# Nanobody mutations against a Pam3 gp18 domain protein

The target is a cyanophage baseplate Pam3 plug gp18 domain-containing protein from Acetobacteraceae.

Target sequence: MIYTVPLQPTAAQSMTCPIAGLQCHIWLRQLSTGLYMDLTVGTEALLRGVVCQNGTNIIRNPASLLPGRLYFTDTQGADDPTFSGLGSRFLLHYEDDTS

Starting nanobody, numbered sequentially along the chain: QVQLVESGGGLVQPGGSLRLSCVASGFSFLDDPTISMGWFRQAPGKEREGLSRIMGGVIVLISYSDSVKGRFTISRDNAKNTVYLQMNSLKPEDTAVYYCARVVYDYSTREYYDYWGQGTQVTVSS

Folding the sequences together gives this model.
């Protein structure tokens, strides 16, 4: 199944999101070099300062606690996500391993 | 013990609508807003097909299969411990037994567990 994480078109935002039945904290921030993500699963910081790229799994470590993939898509092309298009042009997806 | 009871199935003409309900007992959405609930269907002689999933509390995540996206809407009412499937623009190919399911990921085994209801029949024919 593929889920869409609701985002706002803002330069910085954070949320607690129920990914794989876990309390995951996502922090997104726009820098001059890209959109960056921090991800905490429970109390463990899984990702720190990972650049978000179109179609690339943000979870770089395959031994992570999260099953599946976390990635952006561009509904209008193949650009990397930027803050002004979050939630509409640029969608954050979680894809679990279930069908 | 976990129990899921589906209702709202029946006979409907093509292009019609139905609303399915799934009443849960043995757990509460209010106590664990990360519980994943879904709808599946199975037609005779076919594999079970996942249709939609819903999970979360304040932030709610929803997924649809391509076969139903834009026609079906999943929702829930945590106070009633109930999950709904609003089915619009029904087609003869939607004819199946529809199941409500609770899906749990177990970190120790790294496996998914499914808990299903008994199902409700939906028949779409003219």
């Amino acid at each position: 199944m593929i889920y869409t994480v609701p985002l706002q078109p803002t330069a910085a935002q954070s949320m607690t999101c129920p990914i794989a039945g876990l309390q995951c904290h996502i922090w997104l921030r726009q820098l001059s070099t890209g959109l960056y993500m921090d991800l905490t699963v429970g109390t463990e910081a899984l990702l720190r300062g990972v650049v978000c790229q179109n179609g690339t799994n943000i979870i770089r470590n395959p031994a992570s606690l999260l099953p599946g993939r976390l990635y952006f898509t561009d509904t209008q092309g193949a650009d990397d996500p930027t803050f002004s298009g979050l939630g509409s042009r640029f969608l954050l997806h979680y894809e679990d391993d279930t069908s | 013990q976990v129990q899921l009871v589906e209702s709202g199935g029946g006979l409907v003409q093509p292009g019609g609508s139905l609303r399915l309900s799934c009443v849960a007992s043995g757990f509460s959405f209010l106590d664990d807003p990360t519980i994943s609930m879904g709808w599946f269907r199975q037609a005779p002689g076919k594999e079970r097909e996942g249709l939609s999933r819903i999970m979360g509390g304040v932030i709610v995540l929803i997924s649809y299969s391509d076969s139903v996206k834009g026609r079906f809407t999943i929702s829930r009412d945590n106070a009633k411990n109930t999950v709904y499937l609003q089915m619009n623009s029904l087609k003869p190919e939607d004819t199946a037994v529809y199941y409500c399911a609770r899906v749990v990921y177990d970190y120790s085994t790294r496996e998914y567990y499914d808990y299903w209801g008994q199902g409700t029949q939906v028949t779409v024919s003219s």

All structures and outcomes described here were predicted by a model, and none was measured in an experiment.

## 1. Gly56→Leu

With Gly56→Leu in CDR2, the nanobody was predicted to bind far more weakly than the starting design, which served as the reference. Gly56 had only grazed the target's Pro18, and the leucine variant could not be placed reliably on the target. That faint contact did not explain so large a loss.

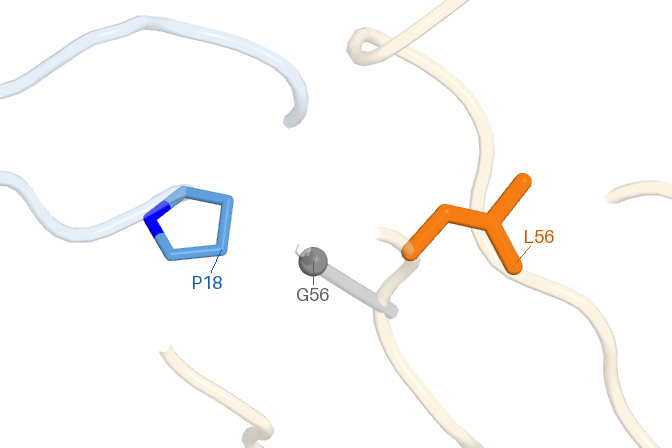
Gly56→Leu laid onto the reference pose near target Pro18, with the old residue gray, the new one orange and the target blue. Here and below, any dashes link polar atoms that lie close in one sampled model; the text goes by what most predictions agree on, which may be fewer bonds.

## 2. Tyr112→Asp

Tyr112→Asp in CDR3 lowered predicted affinity sharply. The tyrosine had rested against the target's loop residues Asp97 and Thr98, whereas the mutant had no dependable binding mode. Aspartate removed a broad ring and would put a negative charge near target Asp96 and Asp97, so lost packing and repulsion were both plausible causes.

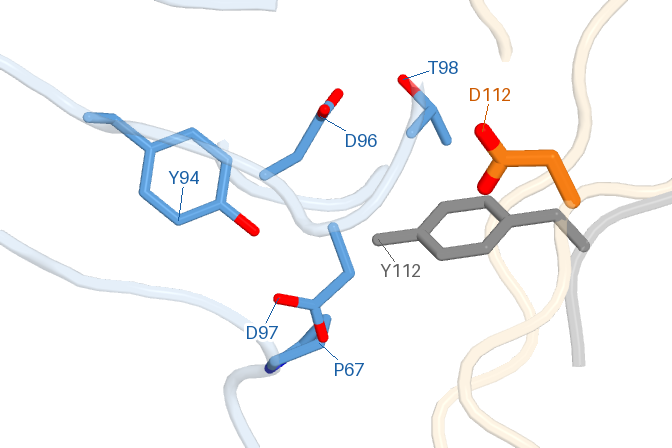
Tyr112→Asp overlaid on the reference pose, with target Pro67, Tyr94, Asp96, Asp97 and Thr98.

## 3. Tyr112→Glu

Tyr112→Glu was also computed to be strongly unfavorable. Glutamate reaches one carbon farther than aspartate, but no convincing interface replaced the one in which tyrosine met target Asp97 and Thr98. Either acid seemed a poor substitute for a ring beside this acidic loop.

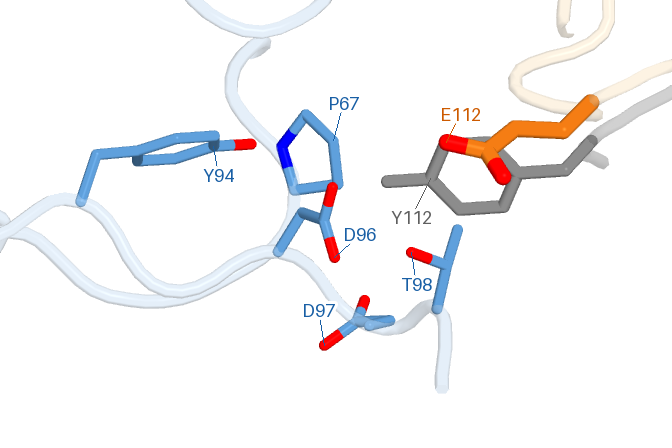
Tyr112→Glu superimposed on the reference pose, with target Pro67, Tyr94, Asp96, Asp97 and Thr98.

## 4. Tyr105→Phe

Predicted affinity decreased steeply with Tyr105→Phe in CDR3. Tyr105 had lain against the target's Pro67, and although phenylalanine kept the ring, the modelled complex became uncertain. This suggested a role for the hydroxyl, but no hydrogen bond from it to the target was seen, leaving that role unexplained.

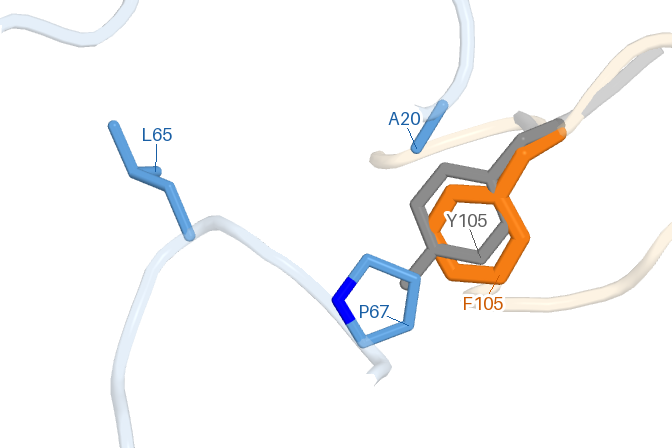
Tyr105→Phe beside target Ala20, Leu65 and Pro67.

## 5. Ile62→His

The CDR2 mutation Ile62→His gave much lower predicted affinity than the reference. Ile62 had only brushed the target strand carrying Ile2, Tyr3 and Thr4, yet the mutant's placement was unreliable. Its binder neighbors Leu61 and Ser63 both contacted that strand, so the more polar histidine may have disturbed the segment presenting them.

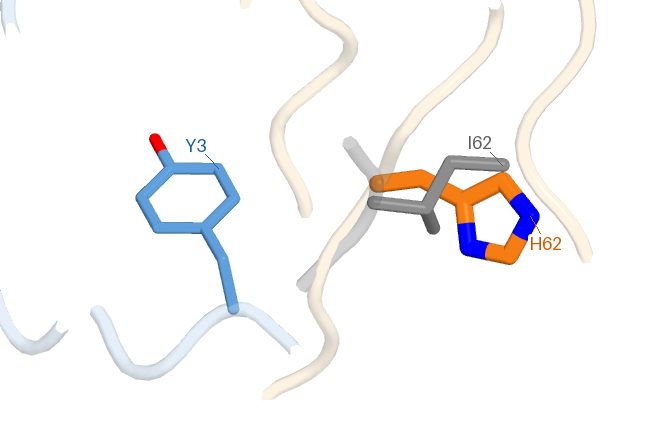
Ile62→His laid onto the reference pose next to target Tyr3.

## 6. Arg53→Leu

Arg53→Leu in CDR2 was computed to be highly unfavorable. Arg53 had formed a salt bridge with target Asp96 and a hydrogen bond to Thr98, while packing against Met1, Tyr3 and Thr98. Leucine can supply neither polar interaction, which probably contributed to the lack of a well-defined complex.

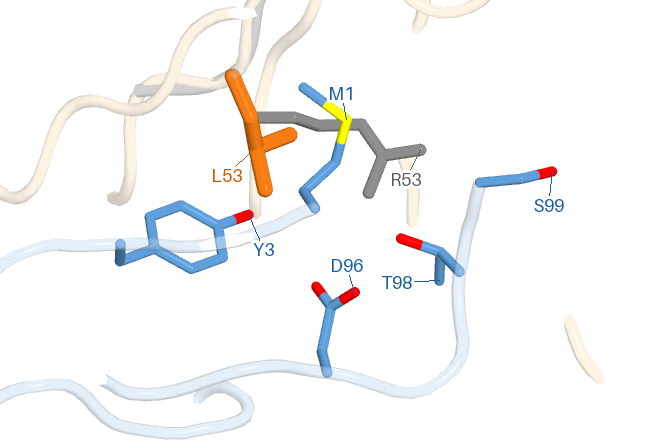
Arg53→Leu overlaid on the reference pose among target Met1, Tyr3, Asp96, Thr98 and Ser99.

## 7. Ser36→Trp

The Ser36→Trp variant, altered in CDR1, was predicted to bind much more weakly. The small serine had made only glancing contact with target Tyr3, and with tryptophan no trustworthy pose emerged. A bulky indole may have crowded the region where binder Arg53 met the target.

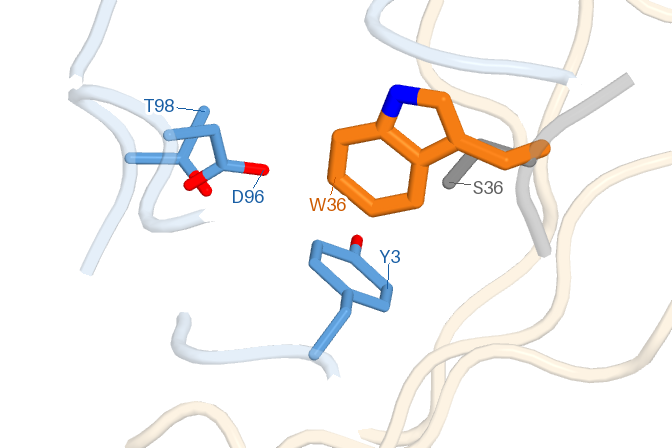
Ser36→Trp placed on the reference pose, with target Tyr3, Asp96 and Thr98.

## 8. Tyr105→Arg

Tyr105→Arg brought a large decrease in predicted affinity. The ring that had covered target Pro67 became a flexible, charged chain, and the binding geometry was left in doubt. Aromatic faces often pair well with proline, although the phenylalanine result suggested that this position needed more of tyrosine than its ring.

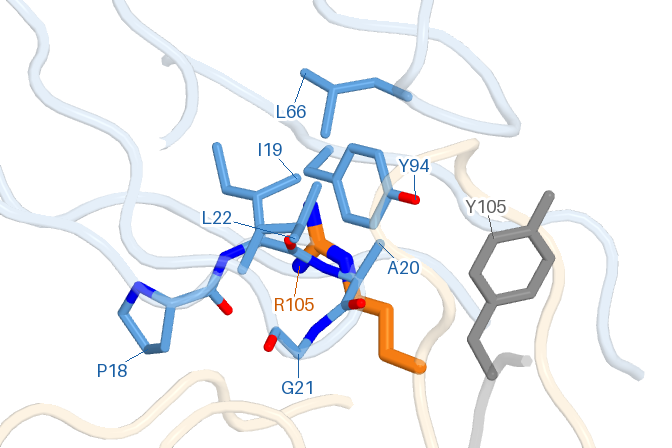
Tyr105→Arg laid onto the reference pose, with target Pro18 through Leu22, Leu66 and Tyr94.

## 9. Ile62→Asn

Predicted affinity was far lower with Ile62→Asn. As with histidine, light contact with target Ile2, Tyr3 and Thr4 gave way to an uncertain complex. Two differently shaped polar residues had now fared alike, suggesting that the branched, hydrophobic isoleucine supported the nanobody's own local structure.

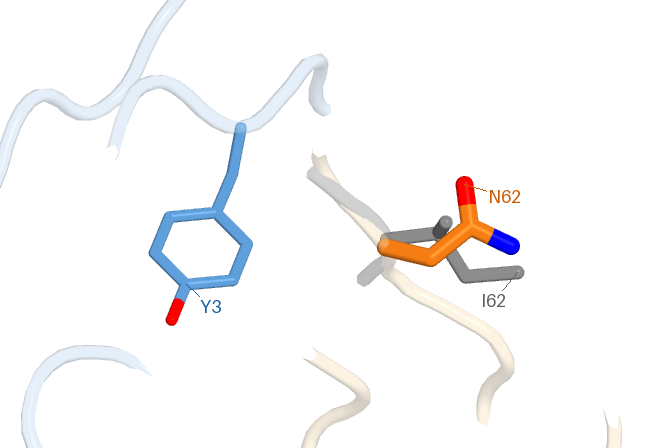
Ile62→Asn superimposed on the reference pose near target Tyr3.

## 10. Tyr107→Met

Tyr107→Met in CDR3 was computed to be very unfavorable, so the starting design remained the reference. Tyr107 had hydrogen-bonded to the backbone of target Ala20 and leaned on Leu22, while the mutant found no reliable fit. Methionine is hydrophobic but lacks the rigid ring and the hydroxyl, either of which may have mattered.

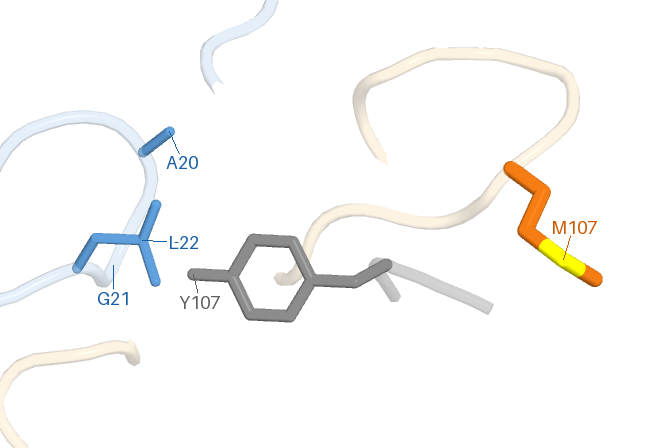
Tyr107→Met overlaid on the reference pose beside target Ala20, Gly21 and Leu22.

## 11. Ser108→Arg

With Ser108→Arg in CDR3, the nanobody was predicted to bind more tightly, and this variant became the reference. Neither serine nor arginine held a persistent contact with the target, but the interface changed elsewhere. Binder Thr34 gained a hydrogen bond to the backbone of target Gly21, binder Arg110 gained one to the backbone of target Ala63, and binder Tyr112 came to rest on target Pro67. Meanwhile, binder Tyr107 lost its bond to the target's Ala20 backbone. The benefit was probably indirect, perhaps through a shift in how CDR3 sat against the target's loops.

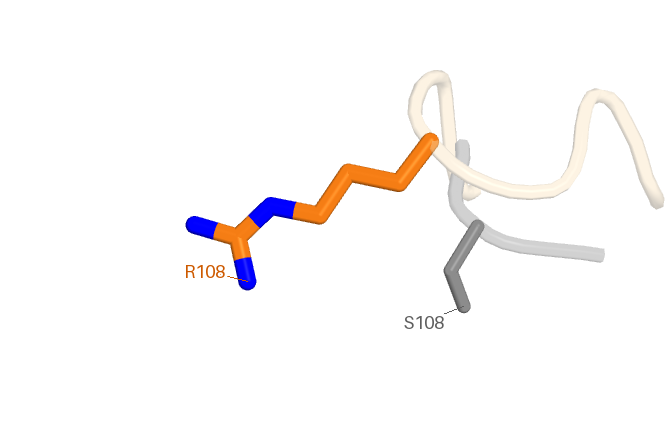
Ser108→Arg, with no target residue near enough to be drawn.

## 12. Asp114→Tyr

Predicted affinity increased when Asp114→Tyr was added in CDR3, and the mutation was carried forward with Arg108. Asp114 had made no lasting target contact, and the tyrosine just reached target Thr98. Elsewhere, binder Leu61 lost its packing on target Cys17, as did binder Tyr112 on target Pro67, so the contacts did not account for the gain. Removing a negative charge near the target's acidic C-terminal loop was one possible reason.

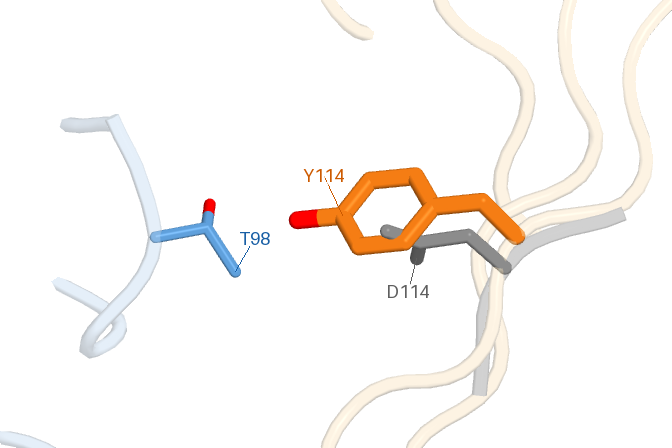
Asp114→Tyr next to target Thr98.

## 13. Tyr105→Gly

Against the doubly mutated reference, Tyr105→Gly gave much lower predicted affinity. It deleted the side chain that had met target Pro67, and the complex could no longer be modelled with confidence. Glycine may also have loosened CDR3. Together with phenylalanine and arginine, it pointed to a specific preference for tyrosine.

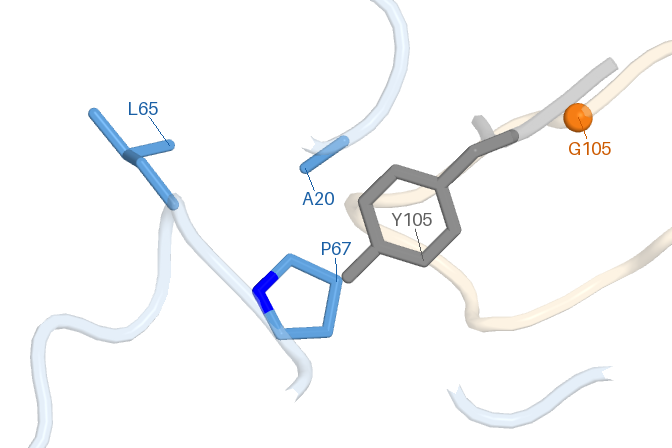
Tyr105→Gly with target Ala20, Leu65 and Pro67.

## 14. Gly56→Leu

Gly56→Leu, now made alongside Arg108 and Tyr114, was computed to be favorable and joined the reference. Like glycine, the leucine only skimmed target Pro18. The new packing came from its CDR2 neighbors: Met55 on target Ala20, Val58 on target Thr16, and Leu61 once more on target Cys17.

Leucine restricts the backbone more than glycine and may have settled CDR2 against the target. The same mutation had been strongly unfavorable in the prediction at step 1, so its benefit apparently depended on one or both CDR3 mutations.

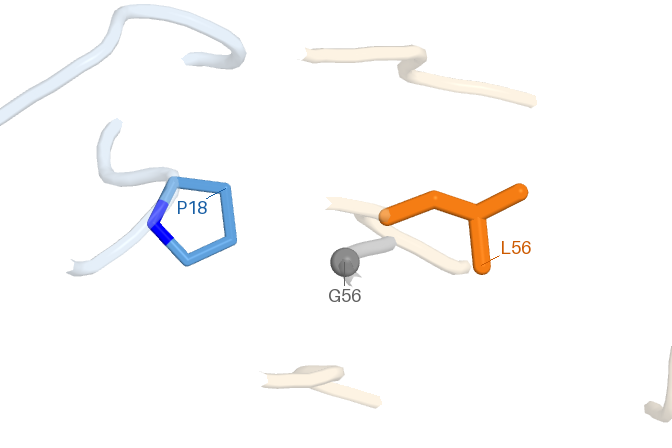
Gly56→Leu beside target Pro18.

## 15. Arg53→Val

The Arg53→Val variant was predicted to bind far more weakly than the new reference. Arginine had still provided the salt bridge to target Asp96, the hydrogen bond to Thr98 and packing on Met1 and Tyr3. Valine, like leucine earlier, left no credible pose, suggesting that hydrophobic bulk could not replace arginine's reach and charged tip.

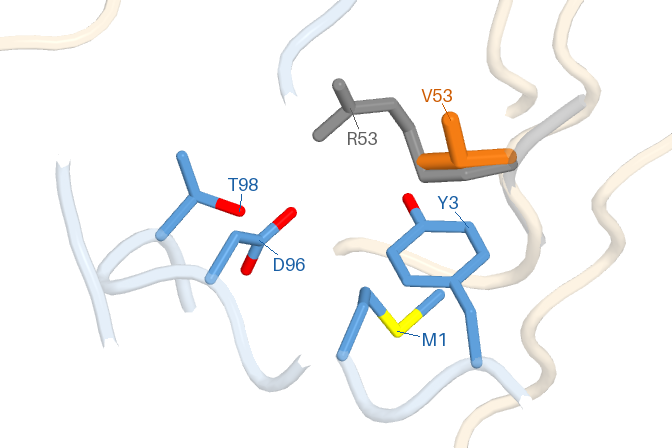
Arg53→Val laid onto the reference pose among target Met1, Tyr3, Asp96 and Thr98.

## 16. Val58→Gln

Val58→Gln in CDR2 decreased predicted affinity greatly. Glutamine kept valine's packing on target Thr16 and added a hydrogen bond to it, while binder Ile59 picked up target Met15. However, packing was lost between binder Thr34 and target Gln23, binder Met55 and target Ala20, and binder Leu61 and target Cys17. The longer, polar side chain may have made its hydrogen bond at the expense of the wider fit.

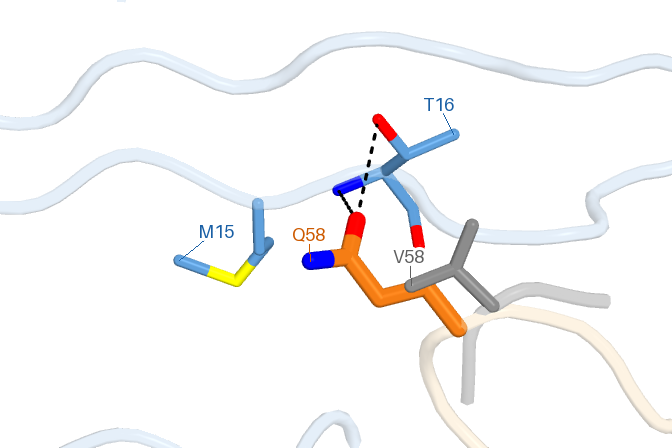
Val58→Gln with target Met15 and Thr16.

## 17. Gly57→Arg

Gly57→Arg in CDR2 was computed to be heavily unfavorable. Gly57 had sat at the edge of contact with target Pro18, and the arginine variant had no clear placement. Glycine can adopt backbone angles that other residues resist, so the loop may have needed that freedom or lacked room for a side chain.

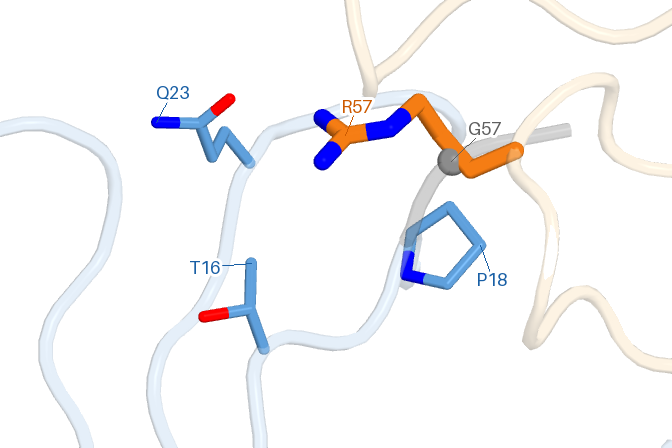
Gly57→Arg overlaid on the reference pose, with target Thr16, Pro18 and Gln23.

## 18. Gly57→Leu

Predicted affinity was also far lower with Gly57→Leu. The slight contact with target Pro18 again gave way to an unreliable model of the complex. Since a neutral side chain fared like a charged one, size or backbone geometry seemed a likelier cause than charge.

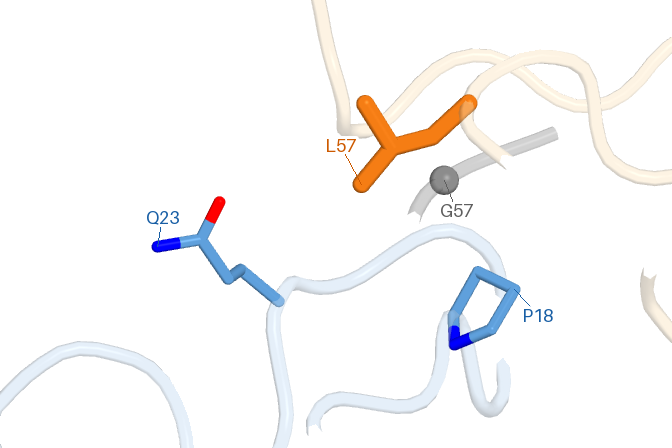
Gly57→Leu placed on the reference pose near target Pro18 and Gln23.

## 19. Tyr107→Arg

With Tyr107→Arg, the nanobody was predicted to bind much more weakly, and the reference was kept. Tyr107 had by now been resting on target Leu65, whereas arginine lay against Leu22. In CDR2, Ile59 gained target Met15, but Val58 lost target Thr16 and Leu61 lost target Cys17. As with methionine, a flexible chain seemed unable to replace the ring between these target loops, and it may have shifted the whole binder.

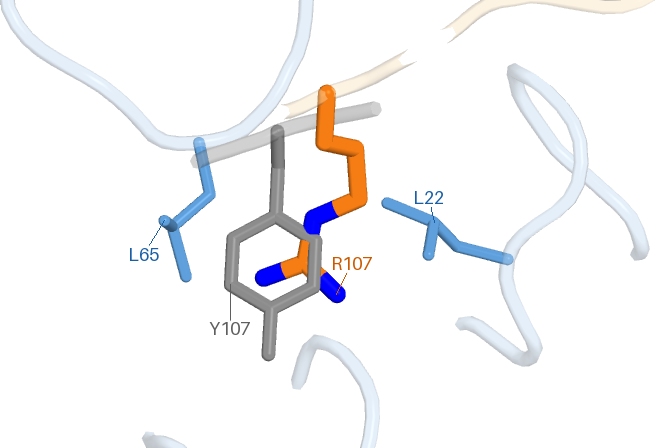
Tyr107→Arg with target Leu22 and Leu65.

## The best design

The best design came from step 14 and carried Gly56→Leu + Ser108→Arg + Asp114→Tyr. Its predicted affinity was far higher than that of the starting nanobody, and its interface was modelled with confidence.

Final sequence: QVQLVESGGGLVQPGGSLRLSCVASGFSFLDDPTISMGWFRQAPGKEREGLSRIMLGVIVLISYSDSVKGRFTISRDNAKNTVYLQMNSLKPEDTAVYYCARVVYDYRTREYYYYWGQGTQVTVSS

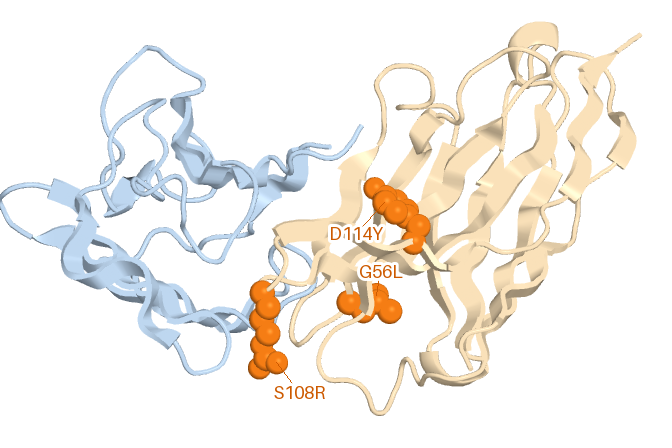
The whole final complex, with the target pale blue, the nanobody pale orange, and its Leu56, Arg108 and Tyr114 side chains as orange spheres.

## What this target wants from a binder

The predictions favored hydrophobic CDR2 side chains over the target's strands and adjoining loops. Binder Met55 covered target Tyr3, Pro18 and Ala20, and Val58 met target Thr16. Binder Ile59 lay on target Pro6, Cys17 and Pro18, and Leu61 on target Tyr3, Val5, Cys17 and Pro18. Small hydroxyl-bearing residues flanked this patch, with CDR1 Thr34 and framework Ser63 hydrogen-bonding to the target backbone at Gly21 and Ile2, respectively. Of these binder positions, only 58 was varied.

Near the acidic end of the target, the predictions favored a long, positive Arg53, paired with target Asp96 and Thr98. In CDR3 they favored tyrosines: Tyr105 on target Pro67, Tyr107 on target Leu65, and Tyr112 on target Pro67 and Thr98 with a hydrogen bond to Asp97. Binder Arg110 added a bond to the target's Ala63 backbone. Arg108, Tyr114 and Leu56 raised the binder's predicted affinity with little or no direct contact, and Leu56 did so only when the other two were present.

The predictions argued against replacing Arg53 with an aliphatic residue, putting acids at 112, or exchanging Tyr105 or Tyr107, even for phenylalanine at 105. They also disfavored bulk at 36 and 57 and polar residues at 58 and 62, even when glutamine at 58 added a hydrogen bond.